Researcher: The target is a Streptomyces antibiotic biosynthesis monooxygenase family protein: MPMDSQPVNAPDSSVTFINIFEIAAEHVDAFVTQWEQRAALLSTKPGFLDSQLHRARSSQSRFQLVNVSHWESQEAWEAATADTEFQERTRAAREAPQTPITSSPGLYDVAAEFSA

The starting nanobody is: EVQLVESGGGLVQPGGSLRLSCAASGFTSGFFGSSWVRQAPGKGLEWVSYISTSGDNTNYADSVKGRFTISRDNSKNTLYLQMNSLRAEDTASYYCARLTLDGAFEMVWGQGTLVTVSS

Folding the sequences together gives this model.
Amino acid sequence: MPMDSQPVNAPDSSVTFINIFEIAAEHVDAFVTQWEQRAALLSTKPGFLDSQLHRARSSQSRFQLVNVSHWESQEAWEAATADTEFQERTRAAREAPQTPITSSPGLYDVAAEFSA
Amino acid sequence: EVQLVESGGGLVQPGGSLRLSCAASGFTSGFFGSSWVRQAPGKGLEWVSYISTSGDNTNYADSVKGRFTISRDNSKNTLYLQMNSLRAEDTASYYCARLTLDGAFEMVWGQGTLVTVSS
């Protein structure tokens, strides 16, 4: 190779944020609507790359929603999550009428990559 | 189980200074980026300042630039806000908000400390 390849559209410091949700199927539609409003705010922040919320194809899945988002760096993700308006919207959503939900957020690096 | 405790608030005259501290109690492996946020009487939350995990990057609301300095001591898991040249409009409850390094990645909020700037 003329030089080492870098992943396309990914700086060396980029990170993947994944949040996994346990939520009753009857509450998924409302959650998606509320999530879209919070994601729109995050999408304006420096270092945001993209975000997808994946809905389970089966109502039998333990995890009905999975968010995968990409950021230029951990620092960018930290700054965006510390935003006052984002924090307020997140707190308001959590305090809404009792809907049991468990979230499991994490930051990840790519450990292996394959393509067709 | 991790709790944040702010201290250093009080009554001060315009032009005075205060230093706020935010200390952690309970078990934690540490914190990512951290913020100070304030709420004036009858108003919503207003972001004041941010500091990155390493402390290398800081940012401030325009209303406090040049007067407030955020810092952190990672060996003590403590966040600070030095407030100089205080004005009446700085009167508010001041909260720290910190993202834990634990696998939960939860934002933890303190209970706040009141700063009153009054003649």
């Amino acid at each position: 190779m003329p030089m080492d390849s870098q992943p396309v559209n990914a700086p060396d410091s980029s990170v993947t944020f994944i949040n996994i949700f346990e939520i009753a199927a009857e509450h998924v539609d409302a959650f998606v609507t509320q999530w879209e409003q919070r994601a729109a705010l995050l999408s304006t922040k420096p270092g945001f790359l993209d975000s997808q919320l994946h809905r389970a194809r089966s109502s039998q899945s333990r995890f009905q929603l999975v968010n995968v988002s990409h950021w230029e760096s951990q620092e960018a993700w930290e700054a965006a999550t510390a935003d006052t308006e984002f924090q307020e919207r997140t707190r308001a959503a959590r305090e809404a009428p009792q809907t049991p939900i468990t979230s499991s957020p994490g930051l990840y690096d790519v450990a292996a990559e394959f393509s067709a | 189980e991790v709790q944040l405790v702010e201290s250093g608030g009080g009554l001060v005259q315009p032009g005075g200074s205060l230093r706020l501290s935010c200390a952690a109690s309970g078990f934690t492996s540490g914190f990512f980026g951290s913020s100070w946020v304030r709420q004036a009487p009858g108003k919503g939350l207003e972001w004041v300042s941010y500091i990155s995990t390493s402390g290398d990057n800081t940012n401030y609301a325009d209303s406090v630039k040049g007067r407030f300095t955020i810092s952190r001591d990672n060996s003590k898991n403590t966040l600070y806000l030095q407030m100089n040249s205080l004005r009446a409009e700085d009167t508010a409850s001041y909260y720290c908000a910190r993202l834990t390094l634990d696998g939960a990645f939860e934002m933890v909020w303190g209970q706040g400390t009141l700063v009153t700037v009054s003649s």

Modeller: All structures and outcomes here come from computation, not from experiment.

Researcher: Numbering sequentially along each chain, what does binder Ser52 to Arg do in CDR2?

Modeller: The starting design has no reliable placement on the target, so Ser52 has no assignable partners. The substitution underperforms in silico. With the long, charged arginine the placement stays uncertain, so contacts cannot explain the loss.

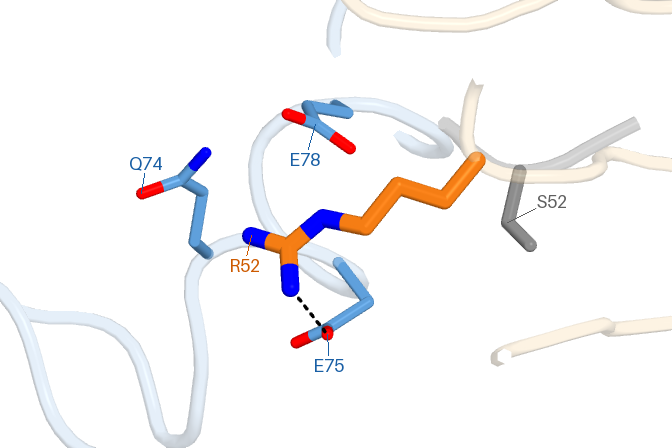
Ser52 to Arg, with the old side chain gray, the new one orange, and target Gln74, Glu75 and Glu78 blue. Dashes in these pictures mark polar contacts in a single prediction; the text counts only contacts that most of the models share.

Researcher: What about Met107 to Arg, in the binder's CDR3?

Modeller: This swaps a flexible hydrophobic residue, its partners unknown, for a positive one. The design is less likely to bind, by the model, and still finds no dependable position. Met107 stays.

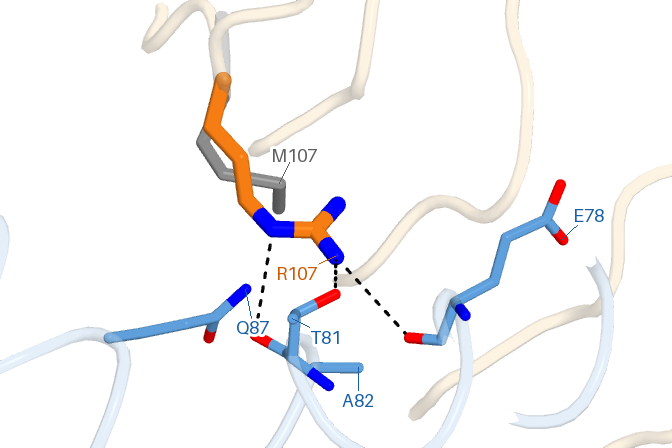
Met107 to Arg, with target Glu78, Thr81, Ala82 and Gln87.

Researcher: And Phe32 to Arg, in CDR1?

Modeller: What the binder's aromatic ring touches is unresolved, and exchanging it for a charge gives a predicted loss. The complex remains too uncertain to say why.

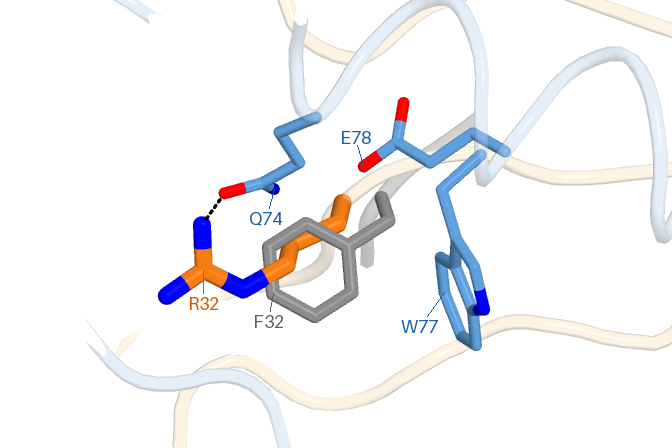
Phe32 to Arg, with target Gln74, Trp77 and Glu78.

Researcher: How do Leu99 to Tyr and Phe105 to Tyr fare together in CDR3?

Modeller: Neither original binder residue has defined contacts. The pair underperforms in silico, with no settled interface and no way to separate the two effects. The starting design remains the incumbent.

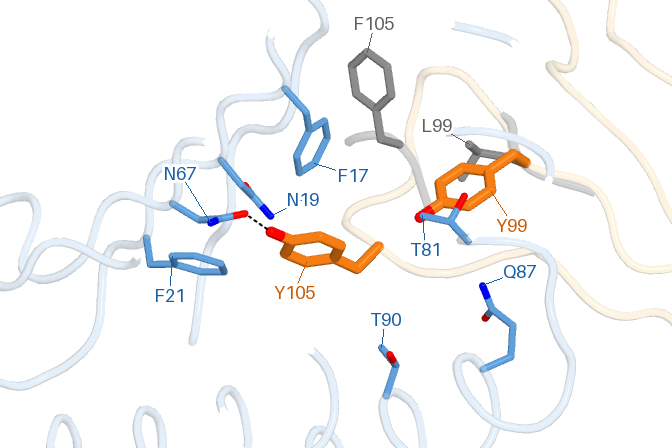
Leu99 to Tyr and Phe105 to Tyr, the old binder laid onto the new pose, with target residues including Phe17, Phe21 and Thr81.

Researcher: Suppose Phe105 to Tyr comes with Asn57 to His, in CDR2.

Modeller: Binder Asn57 has no known partner either. This design is about as likely to bind as the incumbent, by the model. Its placement is still unresolved, and neither substitution is kept.

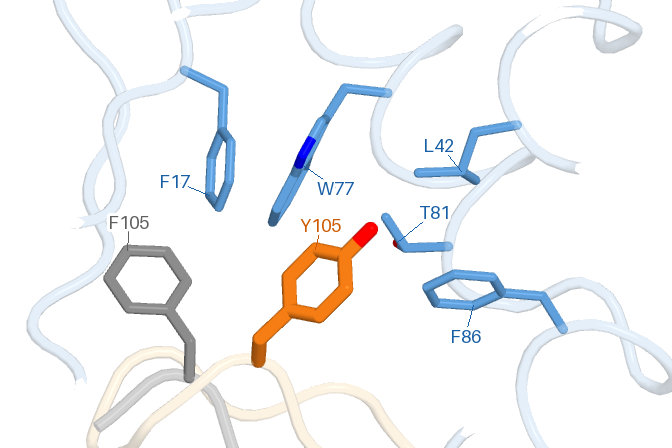
Phe105 to Tyr, the old binder laid onto the new pose, with target residues including Phe17, Trp77 and Phe86.

Researcher: What happens with Tyr50 to Val, in CDR2?

Modeller: A large aromatic binder residue with undefined contacts becomes a small, branched one. The result is a predicted loss, with no trustworthy structure to explain it, so Tyr50 stays.

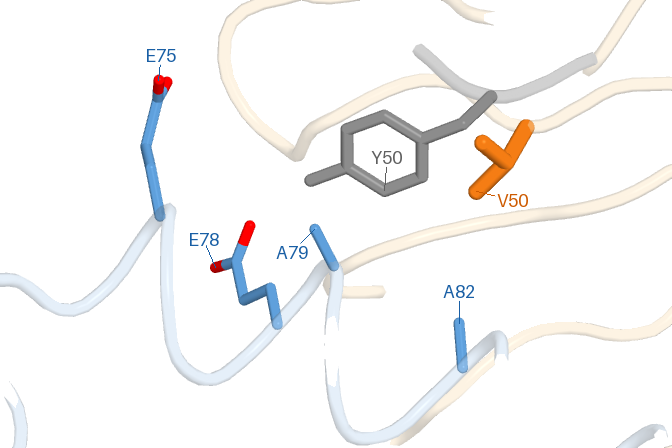
Tyr50 to Val, with target Glu75, Glu78, Ala79 and Ala82.

Researcher: And Thr53 to Ser, in the same loop?

Modeller: Binder Thr53, also without assignable partners, loses a methyl group and keeps its hydroxyl. This design outperforms the start in silico and becomes the incumbent. A defined complex appears, in which Ser53 hydrogen bonds to Glu78 on a target helix through both backbone and side chain. Such donors suit a carboxylate, although threonine has them too, so the bonds alone do not explain the gain.

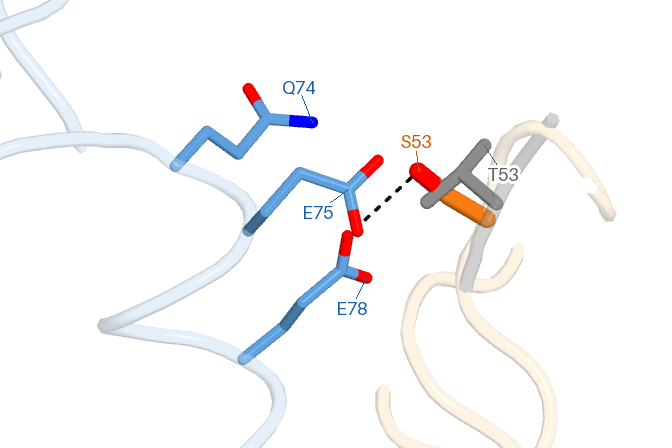
Thr53 to Ser, with target Gln74, Glu75 and Glu78.

Researcher: With Ser53 in place, what does Glu106 to Arg do in CDR3?

Modeller: Binder Glu106 rests against target Thr90 and Arg94, forming a salt bridge with the latter. Reversing its charge brings a large predicted gain and is carried forward. Arg106 lies against target Phe17 and Pro105 and pairs with Glu85, despite the nearby positive charge of target Arg38.

The binder also shifts. Its framework Val37 and Trp47 meet target Phe86, and its Leu45 meets target Arg89. Binder Leu99 and Phe105 leave target Trp77, and Phe105 also leaves target Pro105. The benefit may owe as much to this new seating as to the salt bridge.

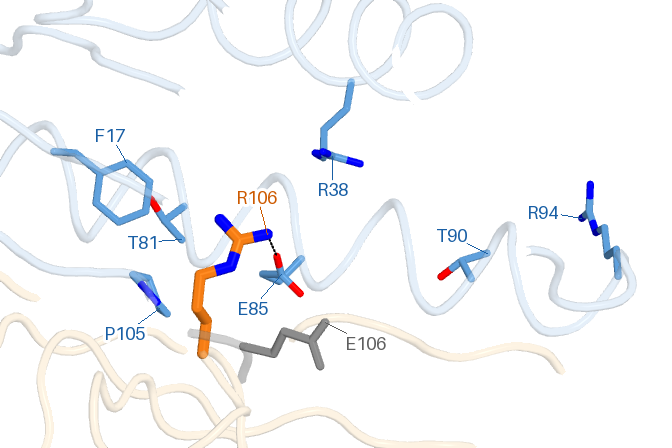
Glu106 to Arg, with target residues including Phe17, Arg38, Glu85, Arg94 and Pro105.

Researcher: What about Ser54 to Thr, in CDR2?

Modeller: Binder Ser54 hydrogen bonds to target Glu75. With threonine the design is far less likely to bind, by the model, so serine stays. That bond survives, but the one from binder Ser53 to target Gln74 disappears. The added methyl may disturb how the loop sits against the helix.

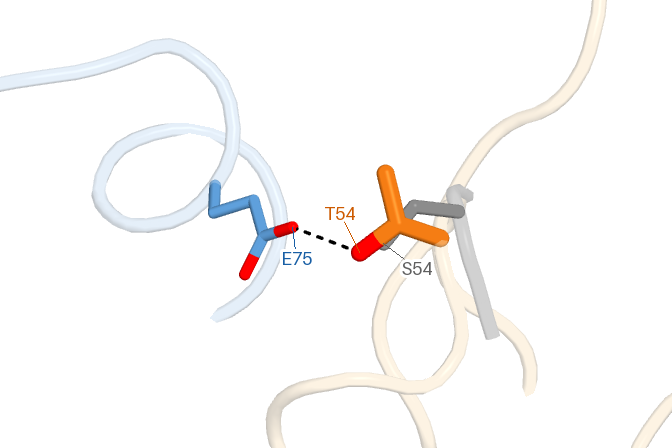
Ser54 to Thr, with target Glu75.

Researcher: And Ser54 to Asn, combined with Ala104 to Thr in CDR3?

Modeller: Binder Ser54 has its bond to target Glu75, while binder Ala104 only grazes target Ser103. The pair gives a large predicted loss. Asn54 keeps the bond and Thr104 brushes target Pro105, but binder Ser52 and Ser53 lose their bonds to target Glu75 and Gln74, respectively. Binder Leu99 and Phe105 regain target Trp77, with Leu99 leaving target Ala82. Position 54 may have little room for anything beyond serine, though Thr104 could share the blame.

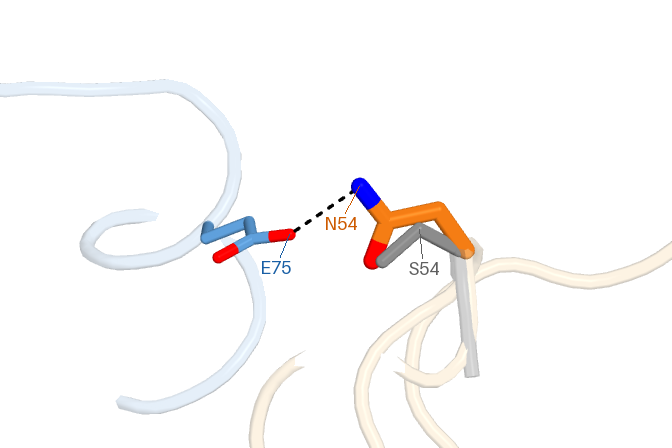
Ser54 to Asn, with target Glu75.

Researcher: What follows from Ser53 to Thr, a reversion, together with Phe105 to Leu?

Modeller: In the incumbent, Ser53 hydrogen bonds to target Gln74 and Glu78, and Phe105 has no consistent target partner. The combination is more likely to bind, by the model, and becomes the incumbent. Thr53 retains the bonds to Glu78 but not Gln74, while Leu105 nestles among target Phe17, Trp77, Thr81 and Pro105.

Binder Leu99 trades target Ala82 for Trp77, binder Trp109 reaches target Phe86, and binder Asp56 approaches the similarly charged target Glu75. Binder Leu45 leaves target Arg89, and binder Arg106 loses its salt bridge. Leucine plausibly fits this largely hydrophobic patch better than a rigid ring, but neither substitution is tested alone in this background.

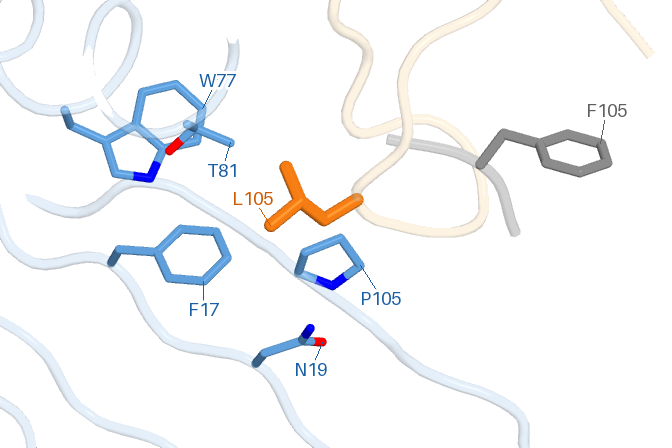
Phe105 to Leu, the old binder laid onto the new pose, with target Phe17, Asn19, Trp77, Thr81 and Pro105.

Researcher: How does Leu99 to Asp fare in CDR3?

Modeller: Binder Leu99 sits against target Trp77, Glu78 and Thr81. Aspartate underperforms heavily in silico, and the binder no longer has a reliable placement. It probably both removes hydrophobic contact and puts a negative charge beside Glu78.

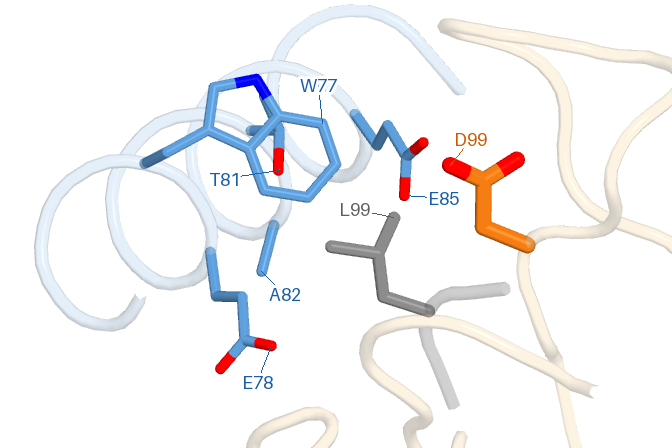
Leu99 to Asp, with target residues including Trp77, Glu78 and Thr81.

Researcher: What about Leu99 to Arg with Gly103 to His, also in CDR3?

Modeller: Binder Leu99 has those same helix contacts, and binder Gly103 lightly touches target Ser103 and Pro105. The predicted loss is large, and the complex becomes uncertain. With both charges faring poorly, position 99 seems to need a nonpolar side chain, although replacing the small, flexible glycine may also hurt.

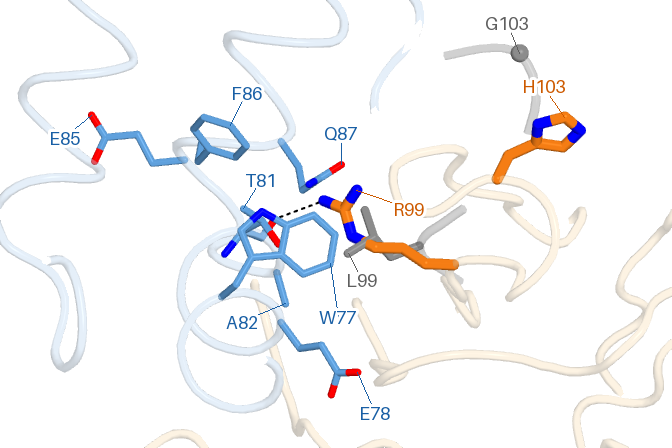
Leu99 to Arg and Gly103 to His, with target residues including Trp77, Glu78, Thr81 and Glu85.

Researcher: And Leu105 to Lys with Met107 to Asn?

Modeller: Binder Leu105 occupies the patch around target Phe17 and Trp77, and binder Met107 lies along target Ala82 and Glu85. By the model, this design is much less likely to bind, so the incumbent stands. No dependable interface remains. Making both side chains polar probably costs hydrophobic burial, but their shares cannot be separated.

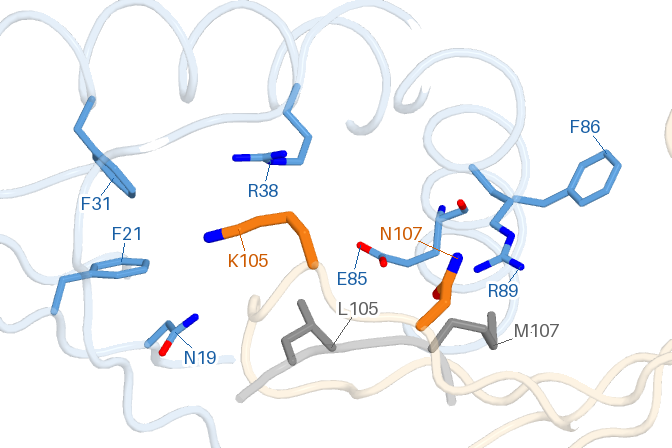
Leu105 to Lys and Met107 to Asn, the variant laid onto the earlier pose, with target residues including Phe21, Glu85 and Phe86.

Researcher: What does Gly33 to Met, in CDR1, do alongside Met107 to Tyr?

Modeller: The backbone of binder Gly33 hydrogen bonds to target Glu78, and binder Met107 contacts target Ala82 and Glu85. The design underperforms by a wide margin in silico. Met33 presses against target Trp77, Glu78 and Ala82 without that bond, and Tyr107 retains only Glu85.

The binder shifts, so its Leu105 gains a backbone hydrogen bond with target Pro105 and contact with Gly106. Its Phe32 leaves target Trp77, its Leu99 leaves Glu78, and its Asp56 moves away from Glu75. Added bulk at either substituted position may push the loops out of place.

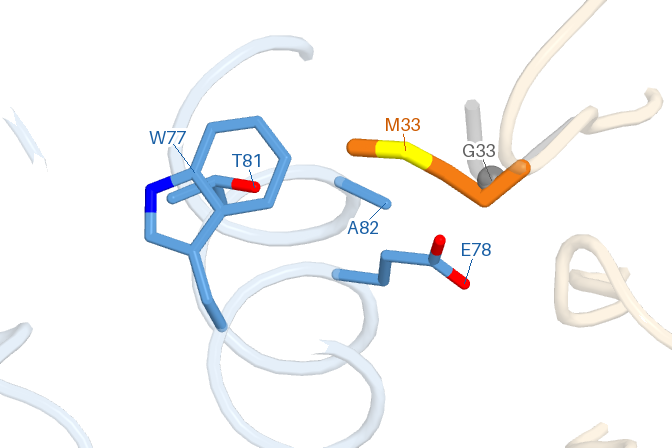
Gly33 to Met, with target Trp77, Glu78, Thr81 and Ala82.

Researcher: How about Phe32 to Tyr with Asn57 to Ile?

Modeller: Binder Phe32 in CDR1 rests on target Gln74, Trp77 and Leu107, while binder Asn57 in CDR2 scarcely reaches target Glu75. The prediction is essentially unchanged, and the incumbent stays. Tyr32 keeps the ring's partners, and Ile57 leans on Glu75. Binder Ser52 and Ser54 lose their bonds to that glutamate, but binder Asp56 is no longer close to it, so the effects may cancel.

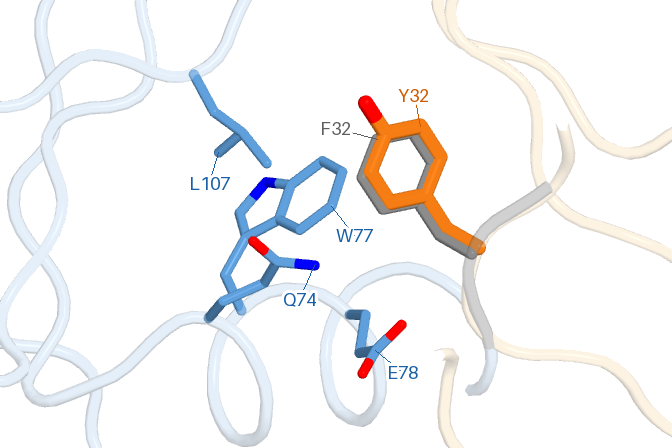
Phe32 to Tyr, with target Gln74, Trp77, Glu78 and Leu107.

Researcher: And Ala104 to Leu, in CDR3?

Modeller: Binder Ala104 skims target Ser103 and Pro105. Leucine brings a predicted loss and is not kept. It makes only glancing contact with those residues and target Ile101, while binder Leu101 loses contact with target Gly106. The larger side chain seems to unsettle the loop without finding a pocket.

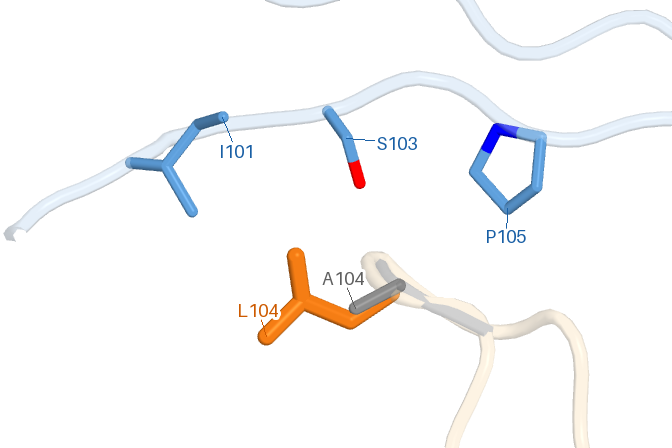
Ala104 to Leu, with target Ile101, Ser103 and Pro105.

Researcher: Which design is best overall?

Modeller: The one carrying Phe105 to Leu and Glu106 to Arg, with position 53 back at threonine. It is far more likely to bind than the start, by the model, and its interface is confidently predicted.

Its sequence is: EVQLVESGGGLVQPGGSLRLSCAASGFTSGFFGSSWVRQAPGKGLEWVSYISTSGDNTNYADSVKGRFTISRDNSKNTLYLQMNSLRAEDTASYYCARLTLDGALRMVWGQGTLVTVSS

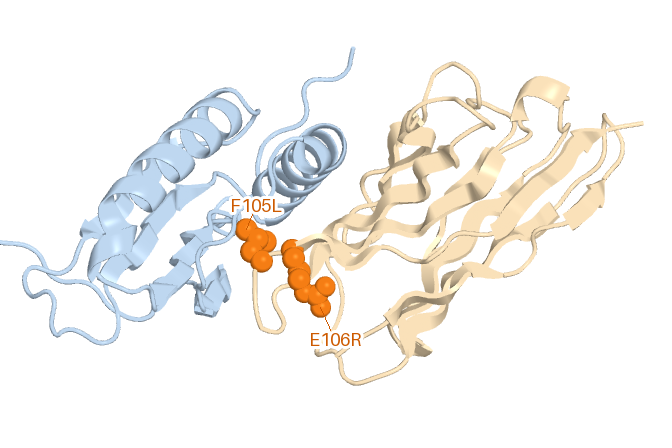
The final complex, with the target pale blue, the binder pale orange, and the side chains from Phe105 to Leu and Glu106 to Arg as orange spheres.

Researcher: What does this target want from a binder?

Modeller: The predictions favor hydrophobic cover around target Trp77 and the adjoining strands, supplied by binder Leu99, Leu101, Leu105 and an aromatic ring at 32. Binder Met107 lies along the helix, and framework Val37, Leu45, Trp47 and Trp109 gather around target Phe86. Arginine is favored over glutamate at binder position 106, perhaps for how it seats the binder, since its salt bridge does not persist.

Facing target Glu75 and Glu78, they favor small hydrogen bond donors: the binder's Gly33 backbone, Ser52, Ser54, and serine or threonine at 53. Binder Tyr50 adds a bond to the backbone of target Ala79. They disfavor charge at binder position 99 and extra bulk at 54 or 104. Polar residues at 105 and 107, and larger ones at 33 and 107, also look unfavorable, though that evidence comes only from paired substitutions.